# Substitutions in a minibinder against a DUF1203 domain-containing protein

The binder covered a surface made largely of loops on a DUF1203 domain-containing protein from Betaproteobacteria. A stretch rich in proline and alanine ran toward a tryptophan, and beside it lay short strand segments bearing charged residues. The 78-residue helical minibinder met this surface mainly through its fourth helix.

Target sequence: MPAYRIIPIDPDFVARARAGRDDQGQLVEHHIAAGGEPLRDQLRRACAGERIILASYCPFESTGPYREYGPVFVSSELPAPAVPAWLPWEGDTPYLGRQIVVRGYSDEERIVDAYVSSRDQADADIARLFAQPDIRFILMRFAAWGCYALRLERQEPPEPAGSGG

Starting binder sequence: GVFSEEDKEAIRSYFSPYLNSEVEEIRKFAESLLKLTEDPEFSPESMRKLVEENVTDPIVKAYLKHQIDMLIYYLRRR

Folding the sequences together gives this model.
């Protein structure tokens, strides 16, 4: 079992976006995908011709200097998949790409520590972040564009005997 | 290679929620896949073949191929 669990993008946000409004109360944009757009509710890249929504998402709950809104694509039509146990590095055009930013945040939603991780380094970097007691969650961000990609939290302890936690 | 019984059970658990999908081709795929898990030749290749041969909407096909890829990745790592 990995040291993390994947937290899906807020399904209430996805529902609001499909109803036409984002986290700032703004009208969303409706697009036909060119192909390759990262769909946050699907954890995959869009196919050319797919109906998608561009909307402003805030992955934070508190005000403060680290709070941000940023653009995300979500599917207009398809249901969210089952939440995977391991990071979605697989496929011909993987959701996360070759490098990803991992930012560890405190309970007060402040950045404590961060890495730019390759696919091969990501599990170790995440484990290193979650070894720090001040870190409550990780936001993964696409390295070049900086947009929200994924949220991680610690795997829940304690597990039955033999847990690797 | 073919799936172990443990792998088959994980696959059934993964796709069982899709039996209730409002998207018809997703629901029909889930029904067919659960039947396919009973085939002694059930394998990653037969799962992929099921998508390629039985799903007509190219967006739904890509969606299901992604689910299968993520699931096979999970099964290799556990």
């Amino acid at each position: 079992m990995p040291a993390y669990r994947i937290i899906p993008i807020d399904p209430d946000f996805v529902a609001r976006a499909r109803a036409g409004r984002d986290d700032q109360g703004q009208l969303v944009e409706h697009h036909i995908a060119a192909g390759g757009e990262p769909l946050r509710d699907q954890l995959r890249r869009a196919c050319a011709g797919e109906r998608i929504i561009l909307a402003s998402y805030c992955p934070f709950e508190s005000t403060g200097p680290y709070r941000e809104y940023g653009p995300v694509f979500v599917s207009s039509e398809l249901p969210a998949p089952a939440v995977p146990a391991w990071l979605p590095w697989e496929g011909d055009t993987p959701y996360l790409g070759r490098q990803i930013v991992v930012r560890g945040y405190s309970d007060e939603e402040r950045i404590v520590d961060a890495y730019v991780s390759s696919r091969d380094q990501a599990d170790a970097d995440i484990a290193r972040l979650f070894a720090q007691p001040d870190i409550r969650f990780i936001l993964m961000r696409f390295a070049a564009w900086g947009c929200y990609a994924l949220r991680l939290e610690r795997q829940e302890p304690p597990e039955p005997a033999g847990s690797g936690g | 290679g073919v799936f172990s019984e443990e792998d088959k059970e994980a696959i059934r658990s993964y796709f069982s929620p899709y039996l209730n999908s409002e998207v018809e081709e997703i629901r029909k795929f889930a029904e067919s896949l659960l039947k396919l898990t009973e085939d002694p030749e059930f394998s990653p290749e037969s799962m992929r073949k099921l998508v390629e041969e039985n799903v007509t909407d190219p967006i739904v096909k890509a969606y299901l191929k992604h689910q299968i890829d993520m699931l096979i990745y999970y099964l290799r790592r556990r």

All structures and binding outcomes described here came from computational prediction, not from measurement. Each variant was compared with the parent sequence, meaning the best design up to that point. Substitutions always refer to the binder.

## p.Tyr18Phe

Tyr18, in the binder's first helix, lay against target Pro81 and hydrogen-bonded to the backbone of Ala82. With p.Tyr18Phe, predicted affinity fell. The variant could not be placed reliably on the target, so its contacts were unknown. Phenylalanine lacks the tyrosine hydroxyl, which may have helped position this helix against the loop.

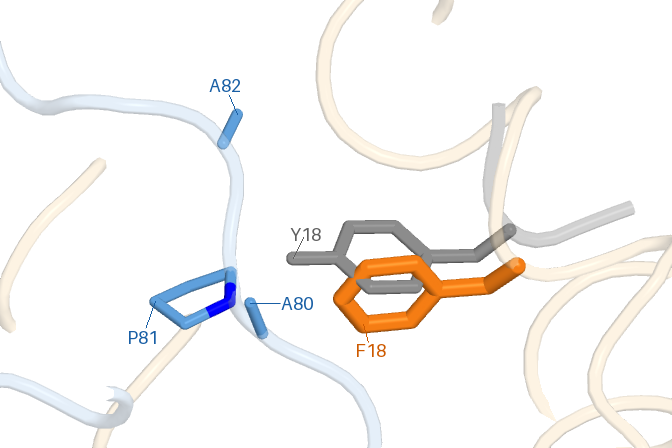
The p.Tyr18Phe site near target Ala80, Pro81 and Ala82, with the old side chain in gray, the new one in orange and target residues in blue. Dashes in these pictures mark polar contacts in a single prediction; the discussion ignores those that don't recur across predictions.

## p.Tyr73Phe

In the fourth helix, Tyr73 rested on target Trp86 and Glu90. The substitution p.Tyr73Phe left predicted affinity about the same. Phenylalanine kept both contacts, suggesting that the hydroxyl added little here. A salt bridge between binder Arg77 and target Asp123 disappeared at no evident net cost.

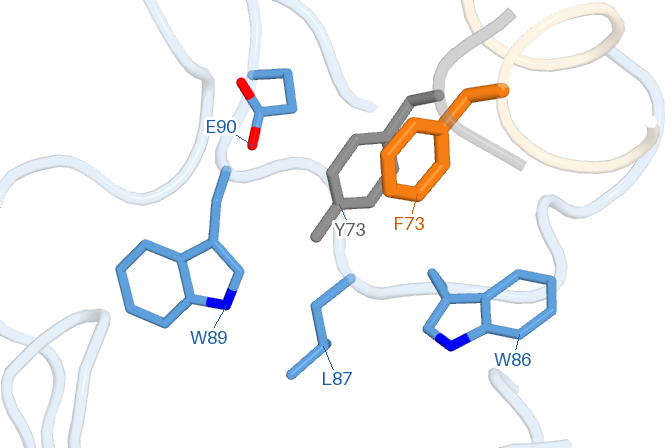
The p.Tyr73Phe site with target Trp86, Leu87, Trp89 and Glu90.

## p.Ala62Gly

Ala62, also in the fourth helix, only grazed target Cys47. The p.Ala62Gly variant was neither a better nor a poorer predicted binder. Glycine made no lasting contact with the target, so the alanine methyl group had probably contributed little.

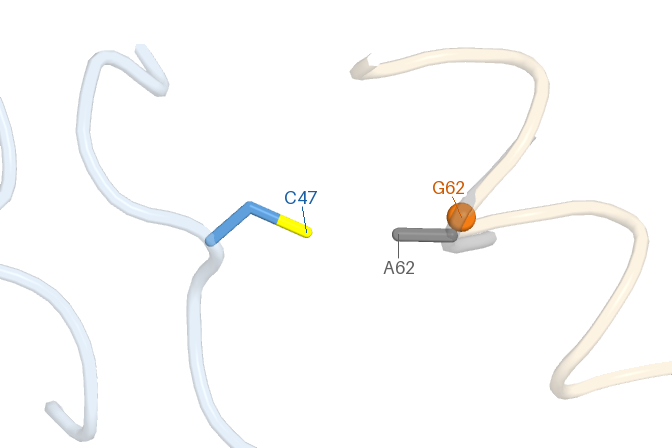
Target Cys47 beside the p.Ala62Gly substitution.

## p.Tyr73Thr

The substitution p.Tyr73Thr replaced the ring lying on target Trp86 and Glu90 with a small polar side chain. This variant was expected to be a stronger binder and became the parent sequence. Threonine merely brushed Glu90, and the salt bridge from binder Arg77 to target Asp123 was again absent. The contacts did not explain the gain, although the two variants at this position together suggested that a bulky ring fitted imperfectly here.

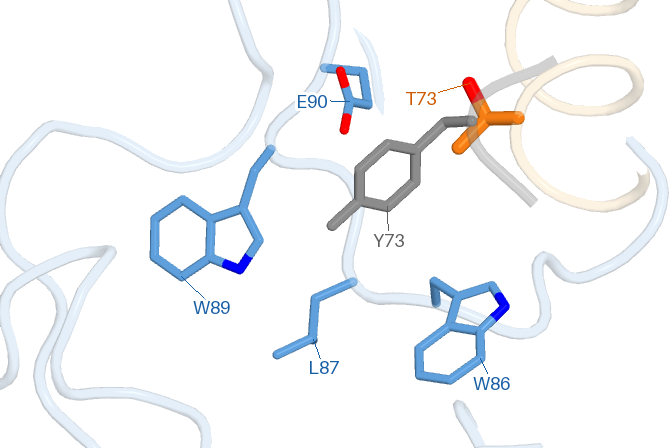
Target Trp86, Leu87, Trp89 and Glu90 around p.Tyr73Thr.

## p.Arg77Ile

Near the end of the fourth helix, Arg77 leaned on target Trp86. Replacing it through p.Arg77Ile was computed to be unfavorable. Isoleucine still touched Trp86, but perhaps less productively, since arginine can lay its flat, positively charged tip over an aromatic ring. The salt bridge was already missing from the parent sequence and so was an unlikely explanation.

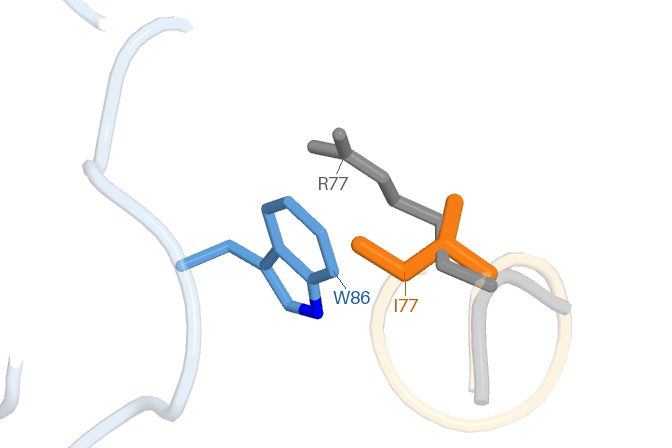
The p.Arg77Ile substitution next to target Trp86.

## p.Gln67Ile

Gln67, midway along the fourth helix, sat against target Pro81. Predicted affinity rose with p.Gln67Ile, which was carried forward alongside Thr73. Isoleucine kept the same partner, while binder Tyr18 lost a contact with target Pro79. A hydrocarbon side chain probably suited the nonpolar proline ring better than an amide, which is costly to bury without hydrogen bonds.

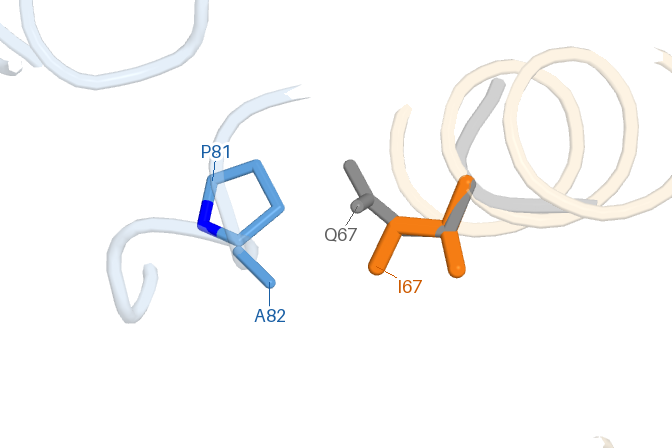
The p.Gln67Ile site with target Pro81 and Ala82.

## p.Arg77Val

Binder Arg77, still resting on target Trp86, was shortened by p.Arg77Val. The result was a poorer predicted binder. Like isoleucine, valine retained the tryptophan contact. Both lack arginine's reach and charge, and both branch at the beta carbon, which suits helices less well. Any of these differences could have been responsible.

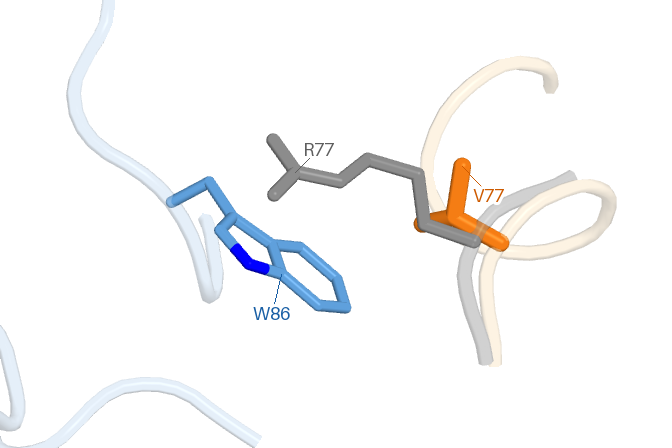
Target Trp86 beside p.Arg77Val.

## p.Ile59Leu

Early in the fourth helix, Ile59 nestled against target Cys47 and Glu50. With p.Ile59Leu, predicted affinity fell sharply. Leucine touched the same residues, so the contacts did not account for the drop. Because the two side chains are isomers that branch at different carbons, the site may have demanded a particular shape as well as hydrophobicity.

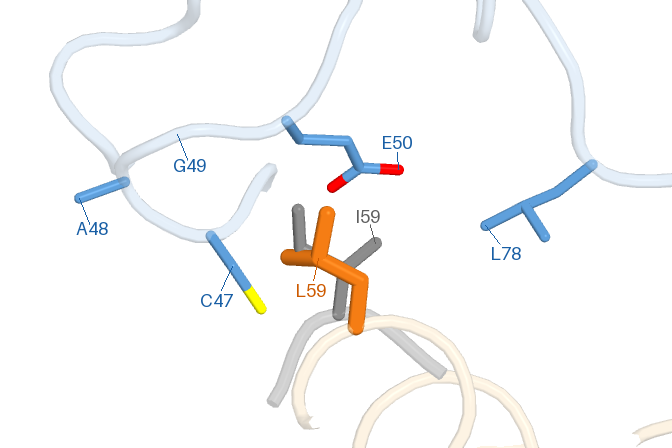
The p.Ile59Leu site with target Cys47, Ala48, Gly49, Glu50 and Leu78.

## p.Tyr63Ala

Tyr63, in the fourth helix, lay against target Gln42, Leu78 and Pro79 and hydrogen-bonded to the Pro79 backbone. The p.Tyr63Ala variant was expected to be a much weaker binder. Alanine only skimmed target Arg44, Cys47, Glu50 and Leu78, and the binder settled into a different position.

Binder His66 lost its hydrogen bonds to the backbone of target Gln42 and Leu43. Binder Tyr14 moved from target Ala82 to Pro81, while binder Tyr18 and Ser21 met target Pro79. In this parent sequence, the large ring apparently helped hold the surrounding interface in register.

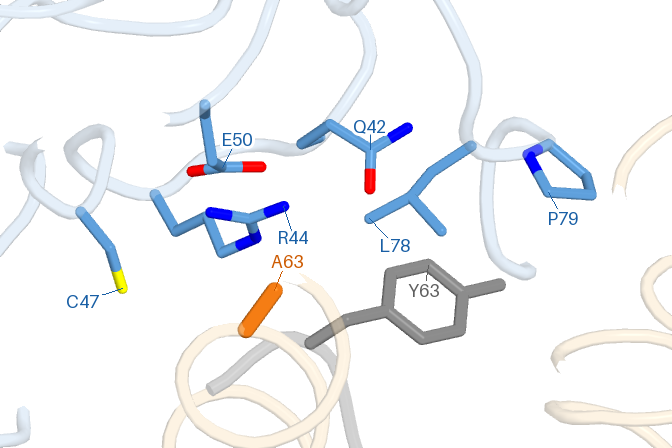
Target Gln42, Arg44, Cys47, Glu50, Leu78 and Pro79 around p.Tyr63Ala.

## p.Tyr74Asp

Tyr74, late in the fourth helix, covered target Ala85 and Trp86. The substitution p.Tyr74Asp was computed to be favorable and joined Ile67 and Thr73 in the parent sequence. Aspartate fitted against Pro84 and Ala85 and hydrogen-bonded to the backbone of Ala85 and Trp86. Binder His66 also gained a contact with target Leu43. Loops often leave backbone NH groups exposed, and a short carboxylate probably satisfied them in a way the ring had not.

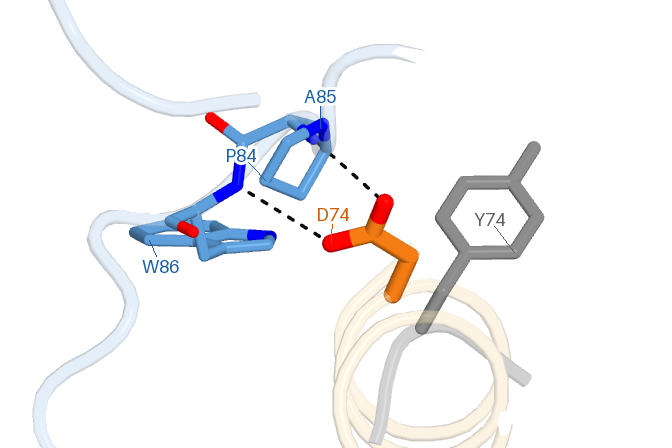
The p.Tyr74Asp site with target Pro84, Ala85 and Trp86.

## p.Asp74Asn

The new Asp74, bonded to the backbone of target Ala85 and Trp86, was exchanged for its neutral counterpart in p.Asp74Asn. This variant was a poorer predicted binder. Asparagine preserved the hydrogen bonds and the Pro84 contact but no longer sat snugly on Ala85, and binder His66 lost its packing against target Leu43. The charge seemed to matter, plausibly because a carboxylate accepts stronger hydrogen bonds than an amide.

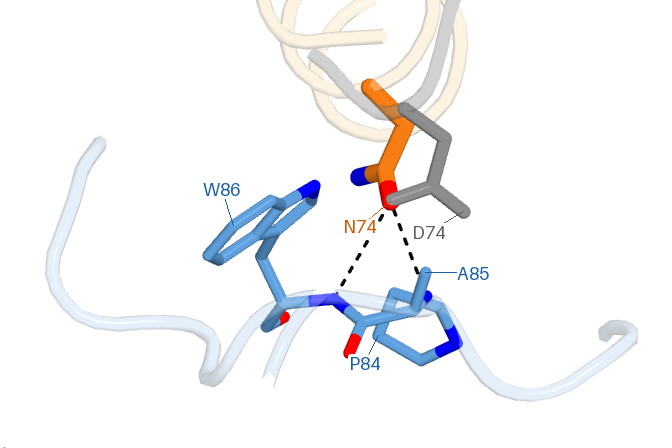
Target Pro84, Ala85 and Trp86 beside p.Asp74Asn.

## p.Val23Asn

Val23, in a binder loop, made glancing contact with target Glu77 and Leu78. Predicted affinity held roughly steady with p.Val23Asn, and Val23 stayed in the parent sequence. Asparagine just reached Leu78. The position was probably too peripheral for its polarity to matter much.

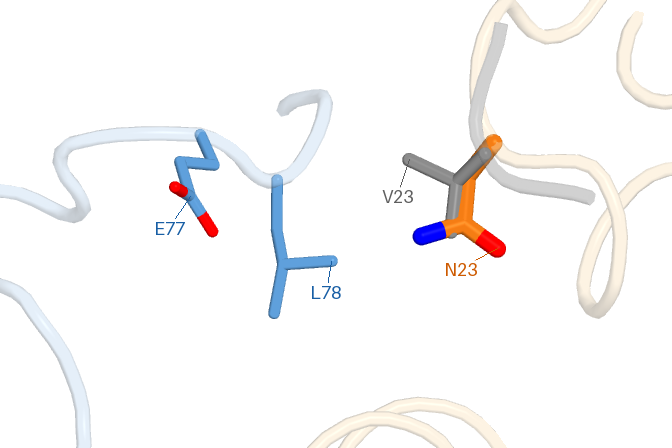
The p.Val23Asn site with target Glu77 and Leu78.

## p.Ser13Lys

Ser13, in the first helix, had no persistent partner on the target. The substitution p.Ser13Lys was computed to be about neutral and was not retained. Lysine found no partner either, so its charge presumably remained in solvent.

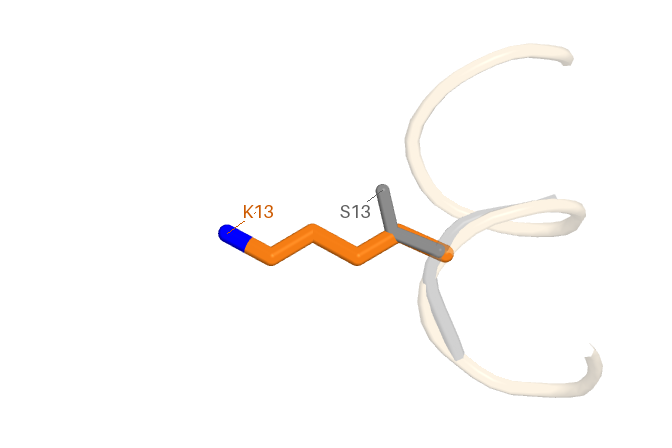
The p.Ser13Lys site, with no target residue near enough to be drawn.

## p.Ala62Glu

Binder Ala62, lightly touching target Cys47, received a longer, acidic side chain in p.Ala62Glu. The variant was expected to bind about as well as the parent sequence, which kept alanine. Glutamate made fuller contact with Cys47. Since neither removing nor enlarging the side chain had mattered, this contact appeared to be worth little.

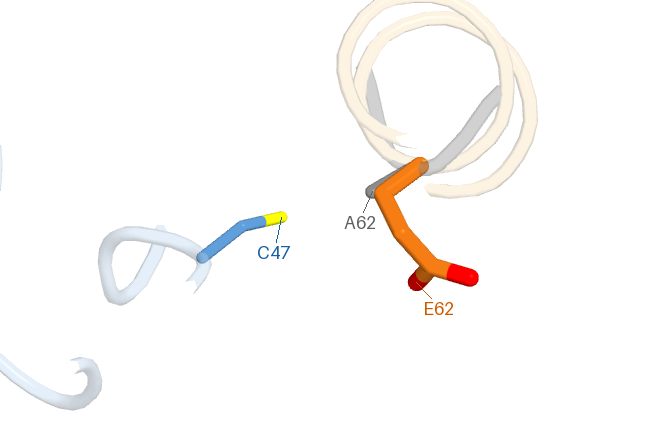
Target Cys47 next to p.Ala62Glu.

## p.Tyr63Ala with Asp74 present

Binder Tyr63 still touched target Gln42, Leu78 and Pro79 and bonded to the Pro79 backbone when p.Tyr63Ala was made in the parent sequence carrying Asp74. Predicted affinity was essentially unchanged, and the tyrosine was kept. Alanine grazed target Arg44 and Leu78, and binder Val23 drew closer to Leu78. The earlier repositioning and loss of His66 hydrogen bonds did not recur. The two parent sequences differed only at position 74, so Asp74 may have anchored the helix well enough to make the ring dispensable.

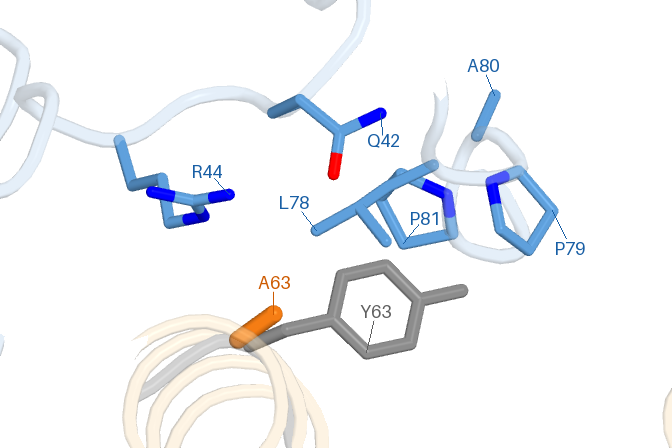
The p.Tyr63Ala site with target Gln42, Arg44, Leu78, Pro79, Ala80 and Pro81.

## The final design

The best design was p.Gln67Ile/p.Tyr73Thr/p.Tyr74Asp. It was expected to be a far stronger binder than the starting design, and its interface was modelled with confidence.

Final binder sequence: GVFSEEDKEAIRSYFSPYLNSEVEEIRKFAESLLKLTEDPEFSPESMRKLVEENVTDPIVKAYLKHIIDMLITDLRRR

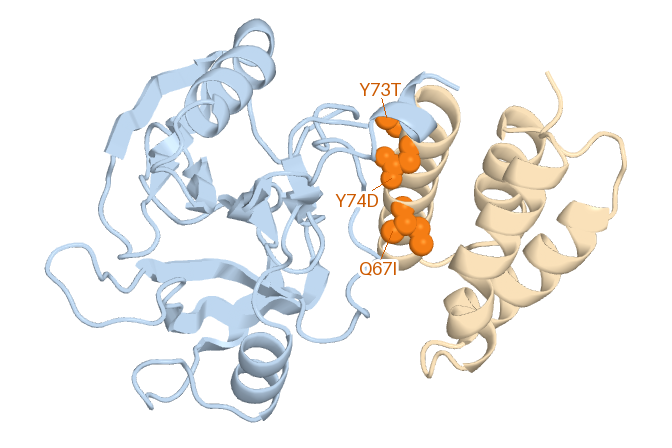
The final complex, with the target in pale blue, the binder in pale orange and side chains differing from the start as orange spheres.

## What the predictions favored for this target

The predictions favored nonpolar cover for the target's prolines and polar partners for its exposed backbone. Binder Ile67 and Met70 lay on target Pro81, and binder Ile26 and Tyr63 on target Pro79. Binder Asp74 bonded to the backbone of target Ala85 and Trp86, where a carboxylate outperformed both an amide and a ring. Binder His66 and Tyr14, neither of which was varied, bonded to the target backbone at Gln42 and Leu43 and at Ala82, respectively.

Elsewhere on the binder, the preferred side chains were isoleucine at 59, a small threonine at 73 and arginine at 77, against target Trp86. Tyr63 was the safer choice, as its removal was tolerated only alongside Asp74, whereas positions 13, 23 and 62 accepted the changes tried. The predictions argued against phenylalanine at 18, isoleucine or valine at 77, asparagine in place of Asp74 and, especially, leucine at 59.